# Antibody contacts on the Streptomyces e9imm peptide

The binding site on the e9imm peptide from Streptomyces poses a mixed chemical problem. An antibody Fv must cover an acidic helix, an adjoining loop of small residues and a scattering of aromatic and aliphatic side chains, while replacing the hydrogen bonds that polar groups lose as water leaves. All structures and outcomes here are predictions from a structural model, and none has been measured.

Target sequence: MMTRGTAVAMVQKIMDGGCADDAEADGLLEALDRGLACPSGYICDLIFWPEGREPTAAEVVEQALTYKHLALRGSGRPVSG

Starting Fv: VH: EVKLLESGGGLVKPGGSLKLSCTASGISFNYAYTSWVRQIPEKRLEWVASIRTATSTYYPDSVAGRFTISRDNVRNILYLQMSSLRSEDTALYYCARGSALAYWGQGTLVTVSS VL: DIVMTQAAFSNPVTLGTSASISCRSTKSLDESDGNTFFYWYLQKPGQSPQLLIYQISTLFSGVPNRFSSSGSGTDFTLRISRVEAEDVGVYYCAQEYNSLWTFGGGTKLEIK

Structure prediction before any mutation:
């Protein structure tokens, strides 16, 4: 399970243009999707095609942690903040 | 405004090959989850390929080994290389962008016929 | 393999009344422990499909709130509370598991 702090740091690196190349950015985005249990491409959508105003890295991670899933019951995870 | 435009469709004989392109304006394909979905006229939609990264590509069994999805980040173009085409591959081919397939082009028609 | 089944036509409805469209999977979508994702799309006559709903029940941006969706297991329902003429078209459900997509066969909304 990816920690919230690690996820925020990864999102911030992408948003700041801190990746060495496209392959690094792709790799971080793929790891974020999997680590936050989101569909493929979801984190990219939140960072680059947000609804409304541009989010902070923390807001991207908070939104990802609230993604609803198909589960028998209690599908949402608690979010802090 | 986001617009996707497919091209490269046409008439091809069984066993032949064709390369489809999808260009985008108002949006980049870099880092994006992108897909190809086909539709036989007035019939069901069928997913045929998705790309996450250059090495993370996905296909249904019906096209695996015959179709290859790729993208050119410099030119901002998504591709579908089709080979060993069969009559059942006849369809309107859409490109779609996003984790939820939120943006679609208008489609390019591929006809596979003797 | 998961098959998504829809009736080809809805029950005909009068404009301004409600409609519902059912989608059934051959396998429970809940068994994947949250790695299965569910969507609804509308294809209006002569147009490309457009996203209506993701995350089972979340409306995509710009979709009127007279659309709603619910379901779990094998059974999913899209509801339109006050059908308008612009709602005419074919409605598709779709599921995605580990980047493998399956679409339903589509349900054409019929107006009396």
């Amino acid at each position: 399970m990816m920690t919230r702090g690690t996820a925020v740091a990864m999102v911030q690196k992408i948003m700041d243009g801190g990746c060495a190349d496209d392959a690094e950015a792709d790799g971080l985005l793929e790891a974020l999707d999997r680590g936050l249990a989101c569909p493929s491409g979801y984190i990219c959508d939140l960072i680059f095609w947000p609804e409304g105003r541009e989010p902070t890295a923390a807001e991207v991670v908070e939104q990802a942690l609230t993604y609803k899933h198909l589960a028998l019951r209690g599908s949402g995870r608690p979010v802090s903040g | 405004e986001v617009k996707l435009l497919e091209s490269g469709g046409g008439l091809v004989k069984p066993g032949g090959s064709l390369k489809l392109s999808c260009t985008a304006s108002g949006i980049s394909f870099n880092y994006a989850y992108t897909s190809w979905v086909r539709q036989i006229p007035e019939k069901r939609l069928e997913w045929v390929a998705s790309i996450r990264t250059a090495t993370s590509t996905y296909y249904p069994d019906s096209v695996a080994g015959r179709f290859t999805i790729s993208r050119d980040n410099v030119r901002n173009i998504l591709y579908l290389q089709m080979s060993s085409l069969r009559s059942e591959d006849t369809a309107l081919y859409y490109c779609a962008r996003g984790s939820a397939l939120a943006y679609w082009g208008q489609g390019t028609l591929v006809t596979v016929s003797s | 393999d998961i098959v998504m089944t829809q009736a080809a036509f809805s029950n005909p409805v009068t404009l301004g009344t409600s409609a519902s469209i059912s989608c059934r999977s051959t396998k429970s979508l809940d068994e994947s422990d949250g790695n299965t994702f569910f969507y609804w799309y509308l294809q209006k006559p002569g147009q490309s499909p457009q996203l209506l709903i993701y995350q089972i029940s979340t409306l995509f941006s710009g979709v009127p709130n007279r659309f709603s969706s619910s379901g779990s297991g094998t059974d999913f329902t899209l509801r339109i509370s006050r059908v308008e003429a612009e709602d005419v078209g074919v409605y598709y459900c779709a599921q995605e598991y580990n980047s493998l997509w399956t679409f339903g066969g589509g349900t054409k909304l019929e107006i009396k």

Numbering runs sequentially along each chain and follows no antibody scheme. Antibody residues are marked heavy or light, and unmarked residues belong to the target. Each design is compared with the parent sequence, the best one so far.

## The rim and the acidic helix

For the light S61A variant, the predicted affinity holds steady. Serine and alanine alike only graze Glu51, so the hydroxyl seems to matter little. The parent sequence stays.

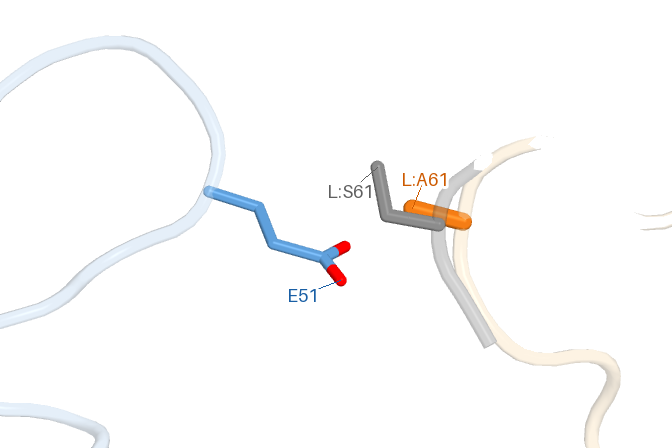
Light S61A beside Glu51, with the old side chain in gray, the new one in orange and target residues in blue. The close-ups each come from a single predicted structure, whose polar contacts are dashed; the text goes by what most predictions agree on, which may be fewer bonds.

Under heavy R52G, modelled binding is worse. Heavy Arg52 lies against Glu30 and Ser40 and forms a salt bridge with Asp33. Glycine offers neither bulk nor a polar side chain, and the design has no reliable pose.

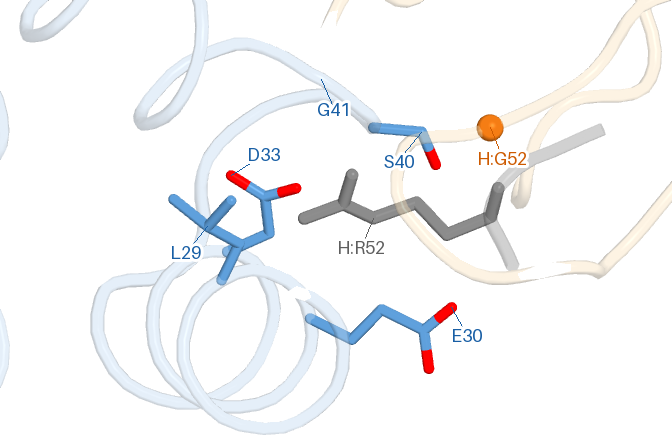
Heavy R52G with Leu29, Glu30, Asp33, Ser40 and Gly41.

## The aromatic patches and Asp45

Set against the parent sequence, heavy I27L with light F37P is predicted to be far inferior. Heavy Ile27 rests on Trp49, while light Phe37 spans Cys38, Pro39, Tyr67 and His69. The variant cannot be placed with confidence. Losing the broad ring is a plausible cause, but the two mutations are not separated.

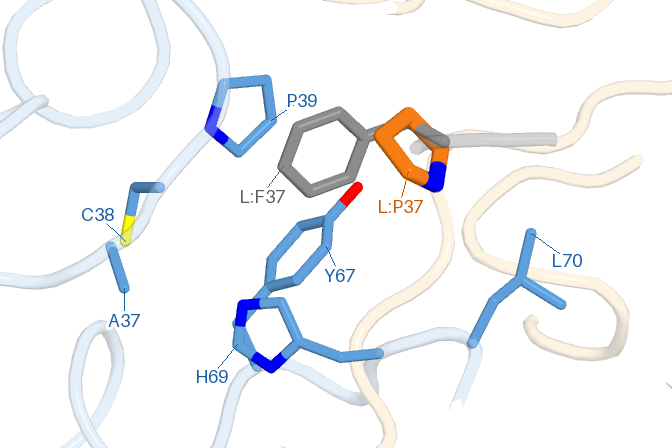
Light F37P laid onto the earlier pose, with Ala37, Cys38, Pro39, Tyr67, His69 and Leu70.

With heavy Y31N, the computed affinity improves. The tyrosine hydrogen-bonds to Asp22 and touches Ala25, Leu29 and Phe48, whereas asparagine keeps only Phe48. The pose shifts: heavy Ser28 and the backbone of heavy Asn30 meet Trp49, and heavy Ala54 reaches Asp22. The salt bridge from heavy Arg97 to Asp45 is among the losses. The smaller side chain may let the Fv settle more favorably, and this design becomes the parent sequence.

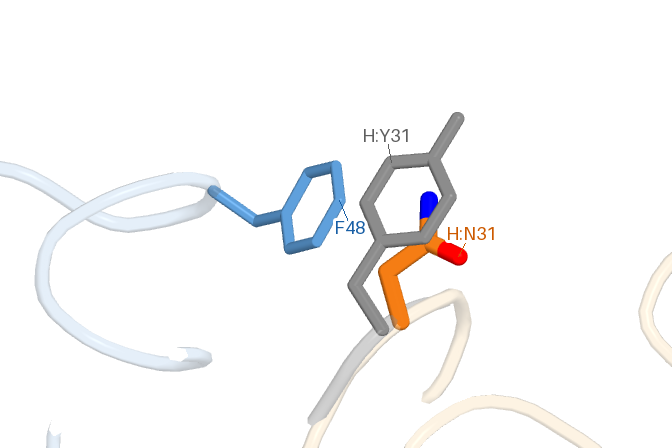
Heavy Y31N beside Phe48, with the old binder laid onto the new pose.

Under heavy N31G, predicted binding is worse. Asparagine sits against Phe48, but glycine only brushes it and Cys44. The position seems to suit an intermediate size, enough to reach the ring without tyrosine's bulk, so heavy Asn31 stays.

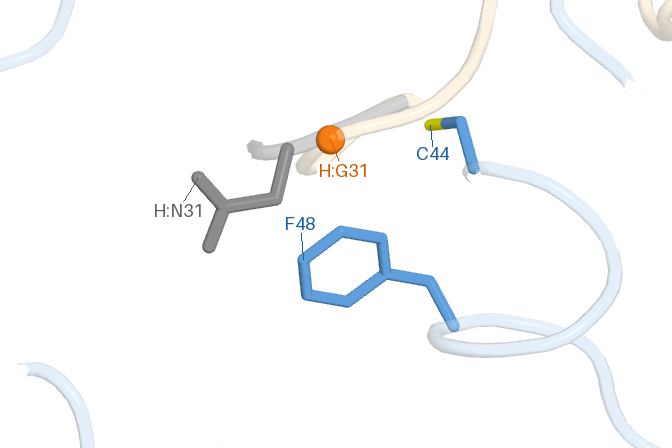
Heavy N31G with Cys44 and Phe48.

The heavy S99N design compares very poorly with the parent sequence in the model. The serine fits against Gly41 and Tyr42 and hydrogen-bonds to Asp45 through both backbone and side chain. Asparagine is also polar, yet no dependable pose emerges, which suggests there is little room for a larger group.

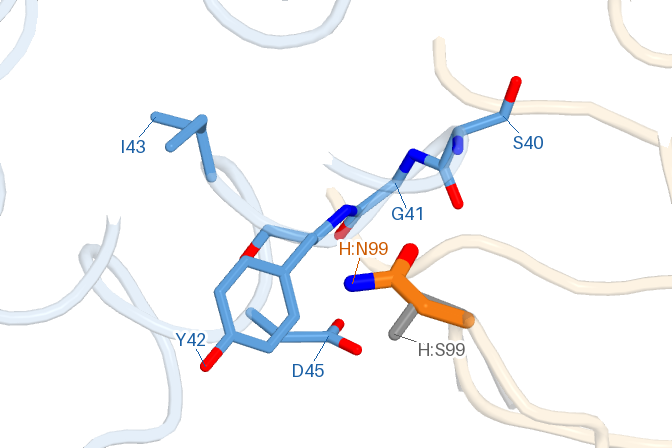
Heavy S99N laid onto the earlier pose, with Ser40, Gly41, Tyr42, Ile43 and Asp45.

## The helix face and the Ser40 loop

For heavy R52K with light D30Y, the predicted affinity declines sharply. Heavy Arg52 now lies along Asp26 and Glu30, still paired with Asp33, while light Asp30 hardly reaches Leu70. Lysine keeps the charge but lacks arginine's flat, broad end. The variant's pose is uncertain, and either mutation could be responsible.

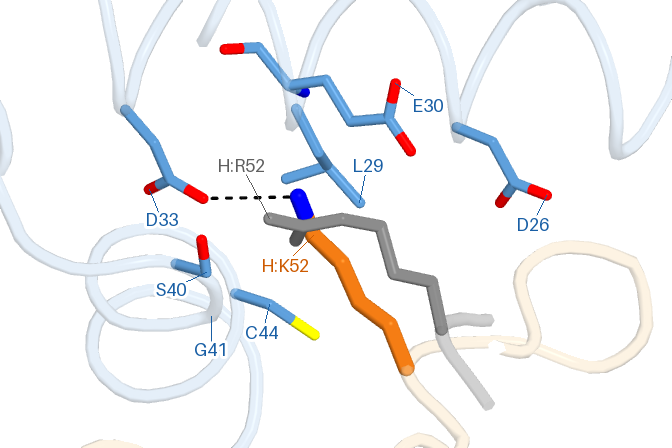
Heavy R52K with Asp26, Leu29, Glu30, Asp33 and Ser40.

Under light F37L/S99L, computed binding is much worse, with no trustworthy pose. Light Phe37 covers Ala37, Cys38, Pro39, Tyr67 and His69, and light Ser99 hydrogen-bonds to Ser40 through backbone and side chain. The leucines remove an aromatic face and a hydroxyl together, so their separate costs are unknown.

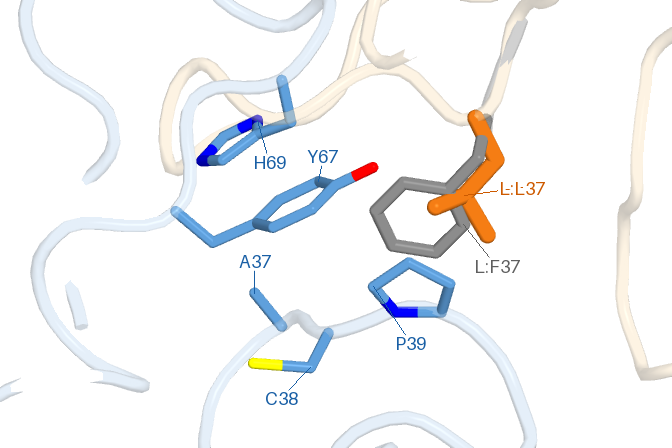
Light F37L laid onto the earlier pose, with Ala37, Cys38, Pro39, Tyr67 and His69.

Light S99P alone is also predicted to be far inferior to the parent sequence. Proline has neither a hydroxyl nor a backbone NH, and this position loses its hold on Ser40. Light Asn98 picks up Ser40 and light Gln55 bonds to the Tyr67 backbone, but heavy-chain bonds to Trp49 and Asp26 disappear. The serine probably helps seat the whole Fv.

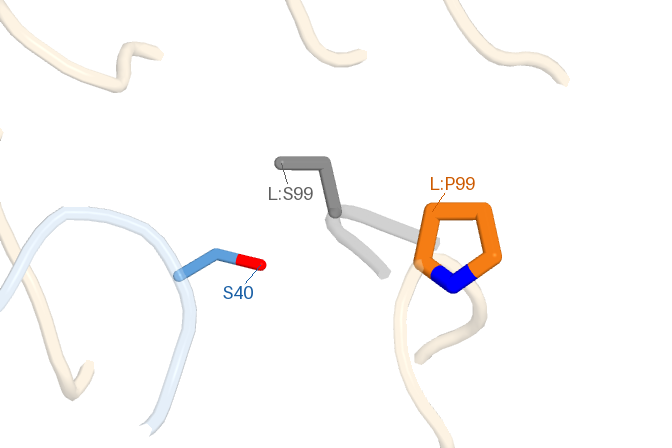
Light S99P beside Ser40.

With heavy S56A, the modelled affinity declines. The serine touches Asp26 and bonds to it through its backbone, while alanine makes no lasting contact. Heavy Ala54 and heavy Thr55 also lose their backbone bonds to Asp26. The hydroxyl may therefore help shape the loop that cradles this carboxylate.

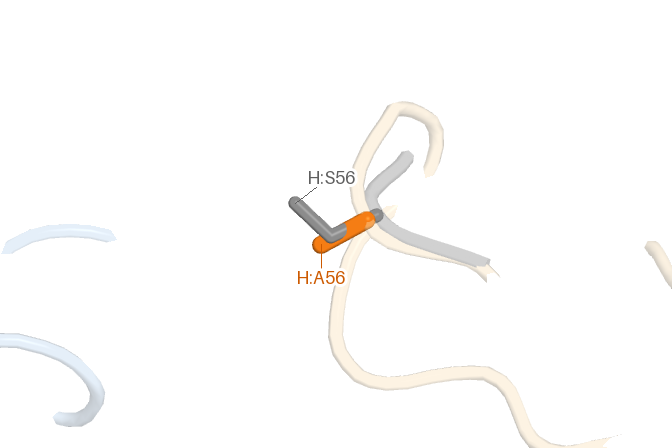
Heavy S56A, with the old binder laid onto the new pose and no target residue near enough to draw.

## The stretch from Tyr67 to Leu72

Under light T36M/Q55L, predicted binding is worse. Light position 36 stays clear of the target with either side chain. Light Leu55 keeps the glutamine's contact with Tyr67 and adds Leu70 and Ala71, so the contacts do not explain the decline.

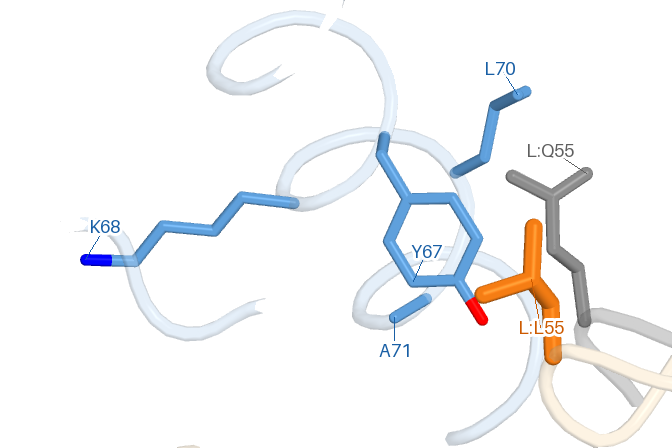
Light Q55L with Tyr67, Lys68, Leu70 and Ala71.

Compared with the parent sequence, light L29F/F38Y is computed to be superior. Neither old side chain holds a steady contact in the parent pose. Light Phe29 now lies across His69, Leu70, Ala71 and Leu72, light Tyr38 meets Leu70, and light Asn35 gains a bond to the Arg34 backbone. Covering this largely nonpolar stretch may be the benefit, although neither mutation can be credited alone. Both pass into the new parent sequence.

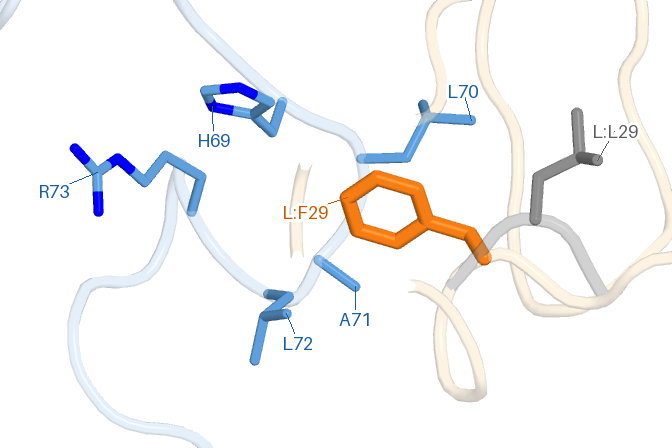
Light L29F with His69, Leu70, Ala71, Leu72 and Arg73.

## Trp49, Arg34 and the center of the site

For heavy R97W/G98Y, the predicted affinity is essentially unchanged. Tryptophan rests on Trp49 as the arginine does, and tyrosine presses on Asp45, which the glycine scarcely meets. The backbone bond to Trp49 moves from heavy Asn30 to heavy Asn31, while light Asn35 loses a bond to Arg34 and light Phe76 leaves Leu70. Gains and losses apparently cancel, and the pair is not kept.

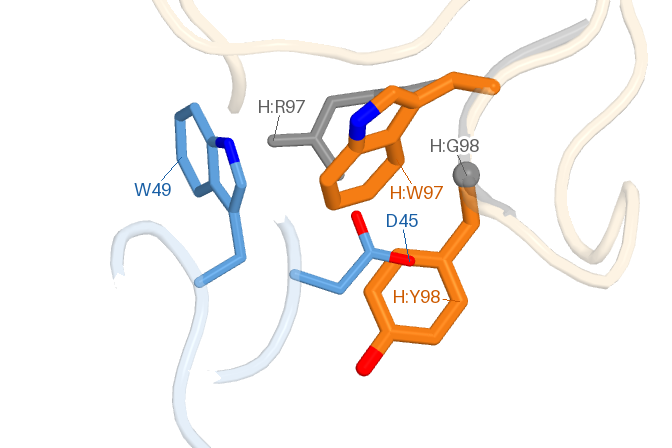
Heavy R97W/G98Y with Asp45 and Trp49.

Under light N35H, modelled binding is much worse. The asparagine hydrogen-bonds to both the backbone and the side chain of Arg34, whereas histidine merely leans against it. The ring probably cannot reproduce the amide's bonding geometry, and easing a like-charge approach between heavy Arg52 and Arg34 does not compensate.

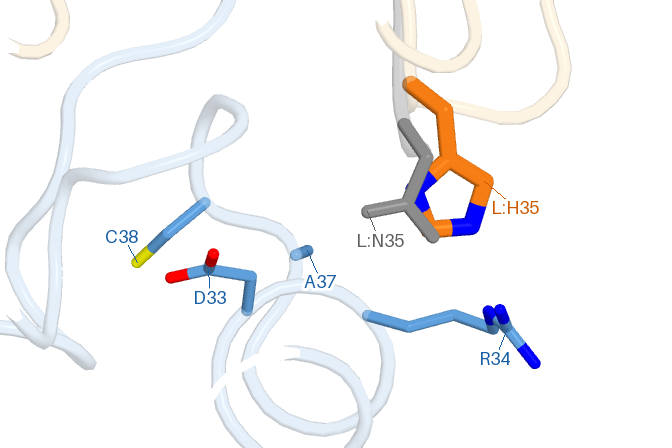
Light N35H with Asp33, Arg34, Ala37 and Cys38.

Heavy Y33K is predicted to fall far below the parent sequence. The tyrosine lies on Ser40 and Gly41, where the lack of a glycine side chain lets a ring approach the backbone. A flexible, charged lysine is likely a poor substitute, and the design finds no convincing pose.

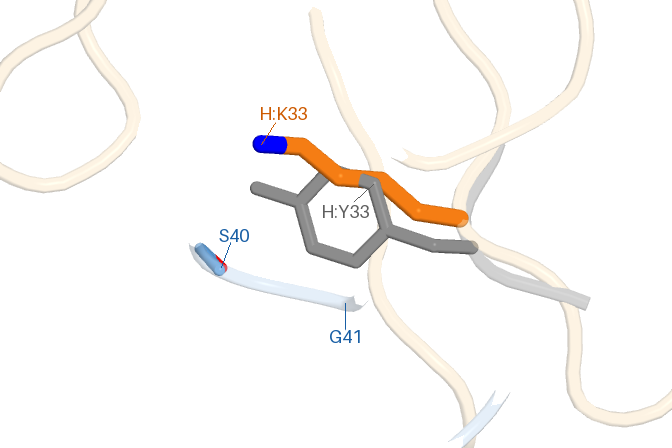
Heavy Y33K with Ser40 and Gly41.

With light E96D, the computed affinity drops steeply. Glutamate hydrogen-bonds to the backbone and side chain of Ser40, while aspartate, one methylene shorter, only skims Pro39 and Ser40. Bonds from light Asn35 and light Asn98 to Arg34 also go, although light Gln55 gains one to Tyr42. The charge is the same, so reach appears decisive.

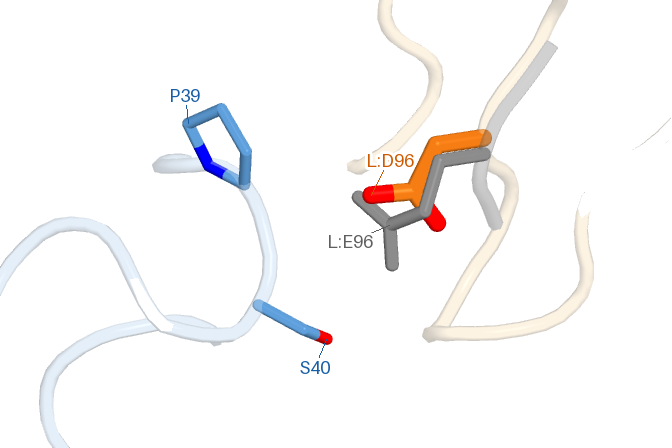
Light E96D with Pro39 and Ser40.

Under heavy R52Y, predicted binding is better. Arginine pairs with Asp33 but sits close to the like-charged Arg34. Tyrosine hydrogen-bonds to Asp33, keeps the Asp26 and Glu30 contacts, and extends to Leu29, Ser40 and Cys44. Heavy Ser56 and heavy Tyr58 gain bonds to Glu30 and Arg34 respectively, while heavy Thr55 and light Asn35 each give up a bond. Taken with the glycine and lysine designs, this suggests that a broad side chain with a polar tip matters more than positive charge. The mutation is kept.

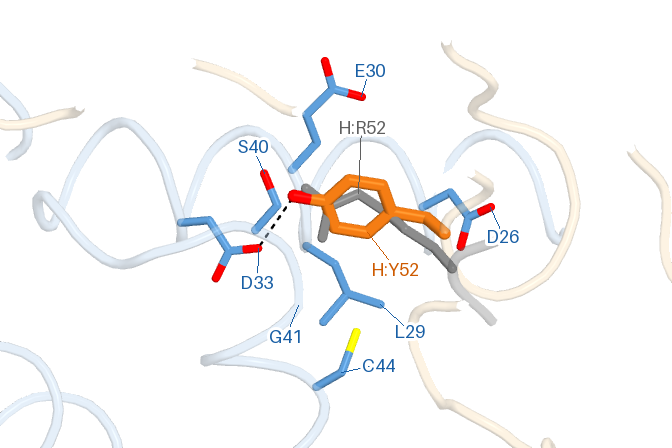
Heavy R52Y with Asp26, Leu29, Glu30, Asp33, Ser40 and Cys44.

## The assembled interface

The best design combines heavy Y31N/R52Y with light L29F/F38Y. It is predicted to bind far better than the starting Fv, and its interface is modelled with confidence. Light Phe29 and light Tyr38 are not among its final contacts, so their direct role remains uncertain.

Final Fv: VH: EVKLLESGGGLVKPGGSLKLSCTASGISFNNAYTSWVRQIPEKRLEWVASIYTATSTYYPDSVAGRFTISRDNVRNILYLQMSSLRSEDTALYYCARGSALAYWGQGTLVTVSS VL: DIVMTQAAFSNPVTLGTSASISCRSTKSFDESDGNTFYYWYLQKPGQSPQLLIYQISTLFSGVPNRFSSSGSGTDFTLRISRVEAEDVGVYYCAQEYNSLWTFGGGTKLEIK

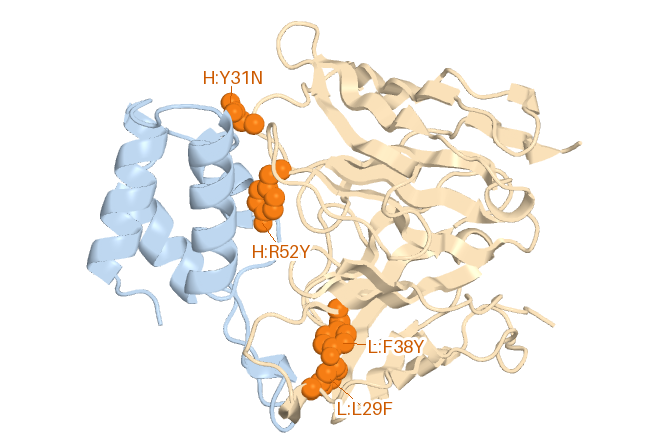
The final complex, with the target in pale blue, the binder in pale orange and side chains that differ from the start as orange spheres.

The predictions favor precise hydrogen bonds around Ser40, from a full-length glutamate at light 96 and a serine at light 99. They favor rings over the same loop, with heavy Tyr33 on Ser40 and Gly41 and probably light Phe37 on Pro39, Tyr67 and His69. A small serine at heavy 99 suits the space beside Gly41 and Tyr42.

On the acidic helix, the model prefers a neutral tyrosine at heavy 52, a serine at heavy 56 in the loop that holds Asp26, and an amide at light 35 facing Arg34. A mid-sized asparagine at heavy 31 suits Phe48, and the aromatic pair at light 29 and 38 is worth retaining together.

The changes to avoid are glycine at heavy 31 or 52, lysine at heavy 33, proline at light 99, and seemingly mild swaps that alter the reach or shape of a hydrogen-bonding side chain. Extra bulk alone, as at heavy 97 and 98, brings no predicted gain.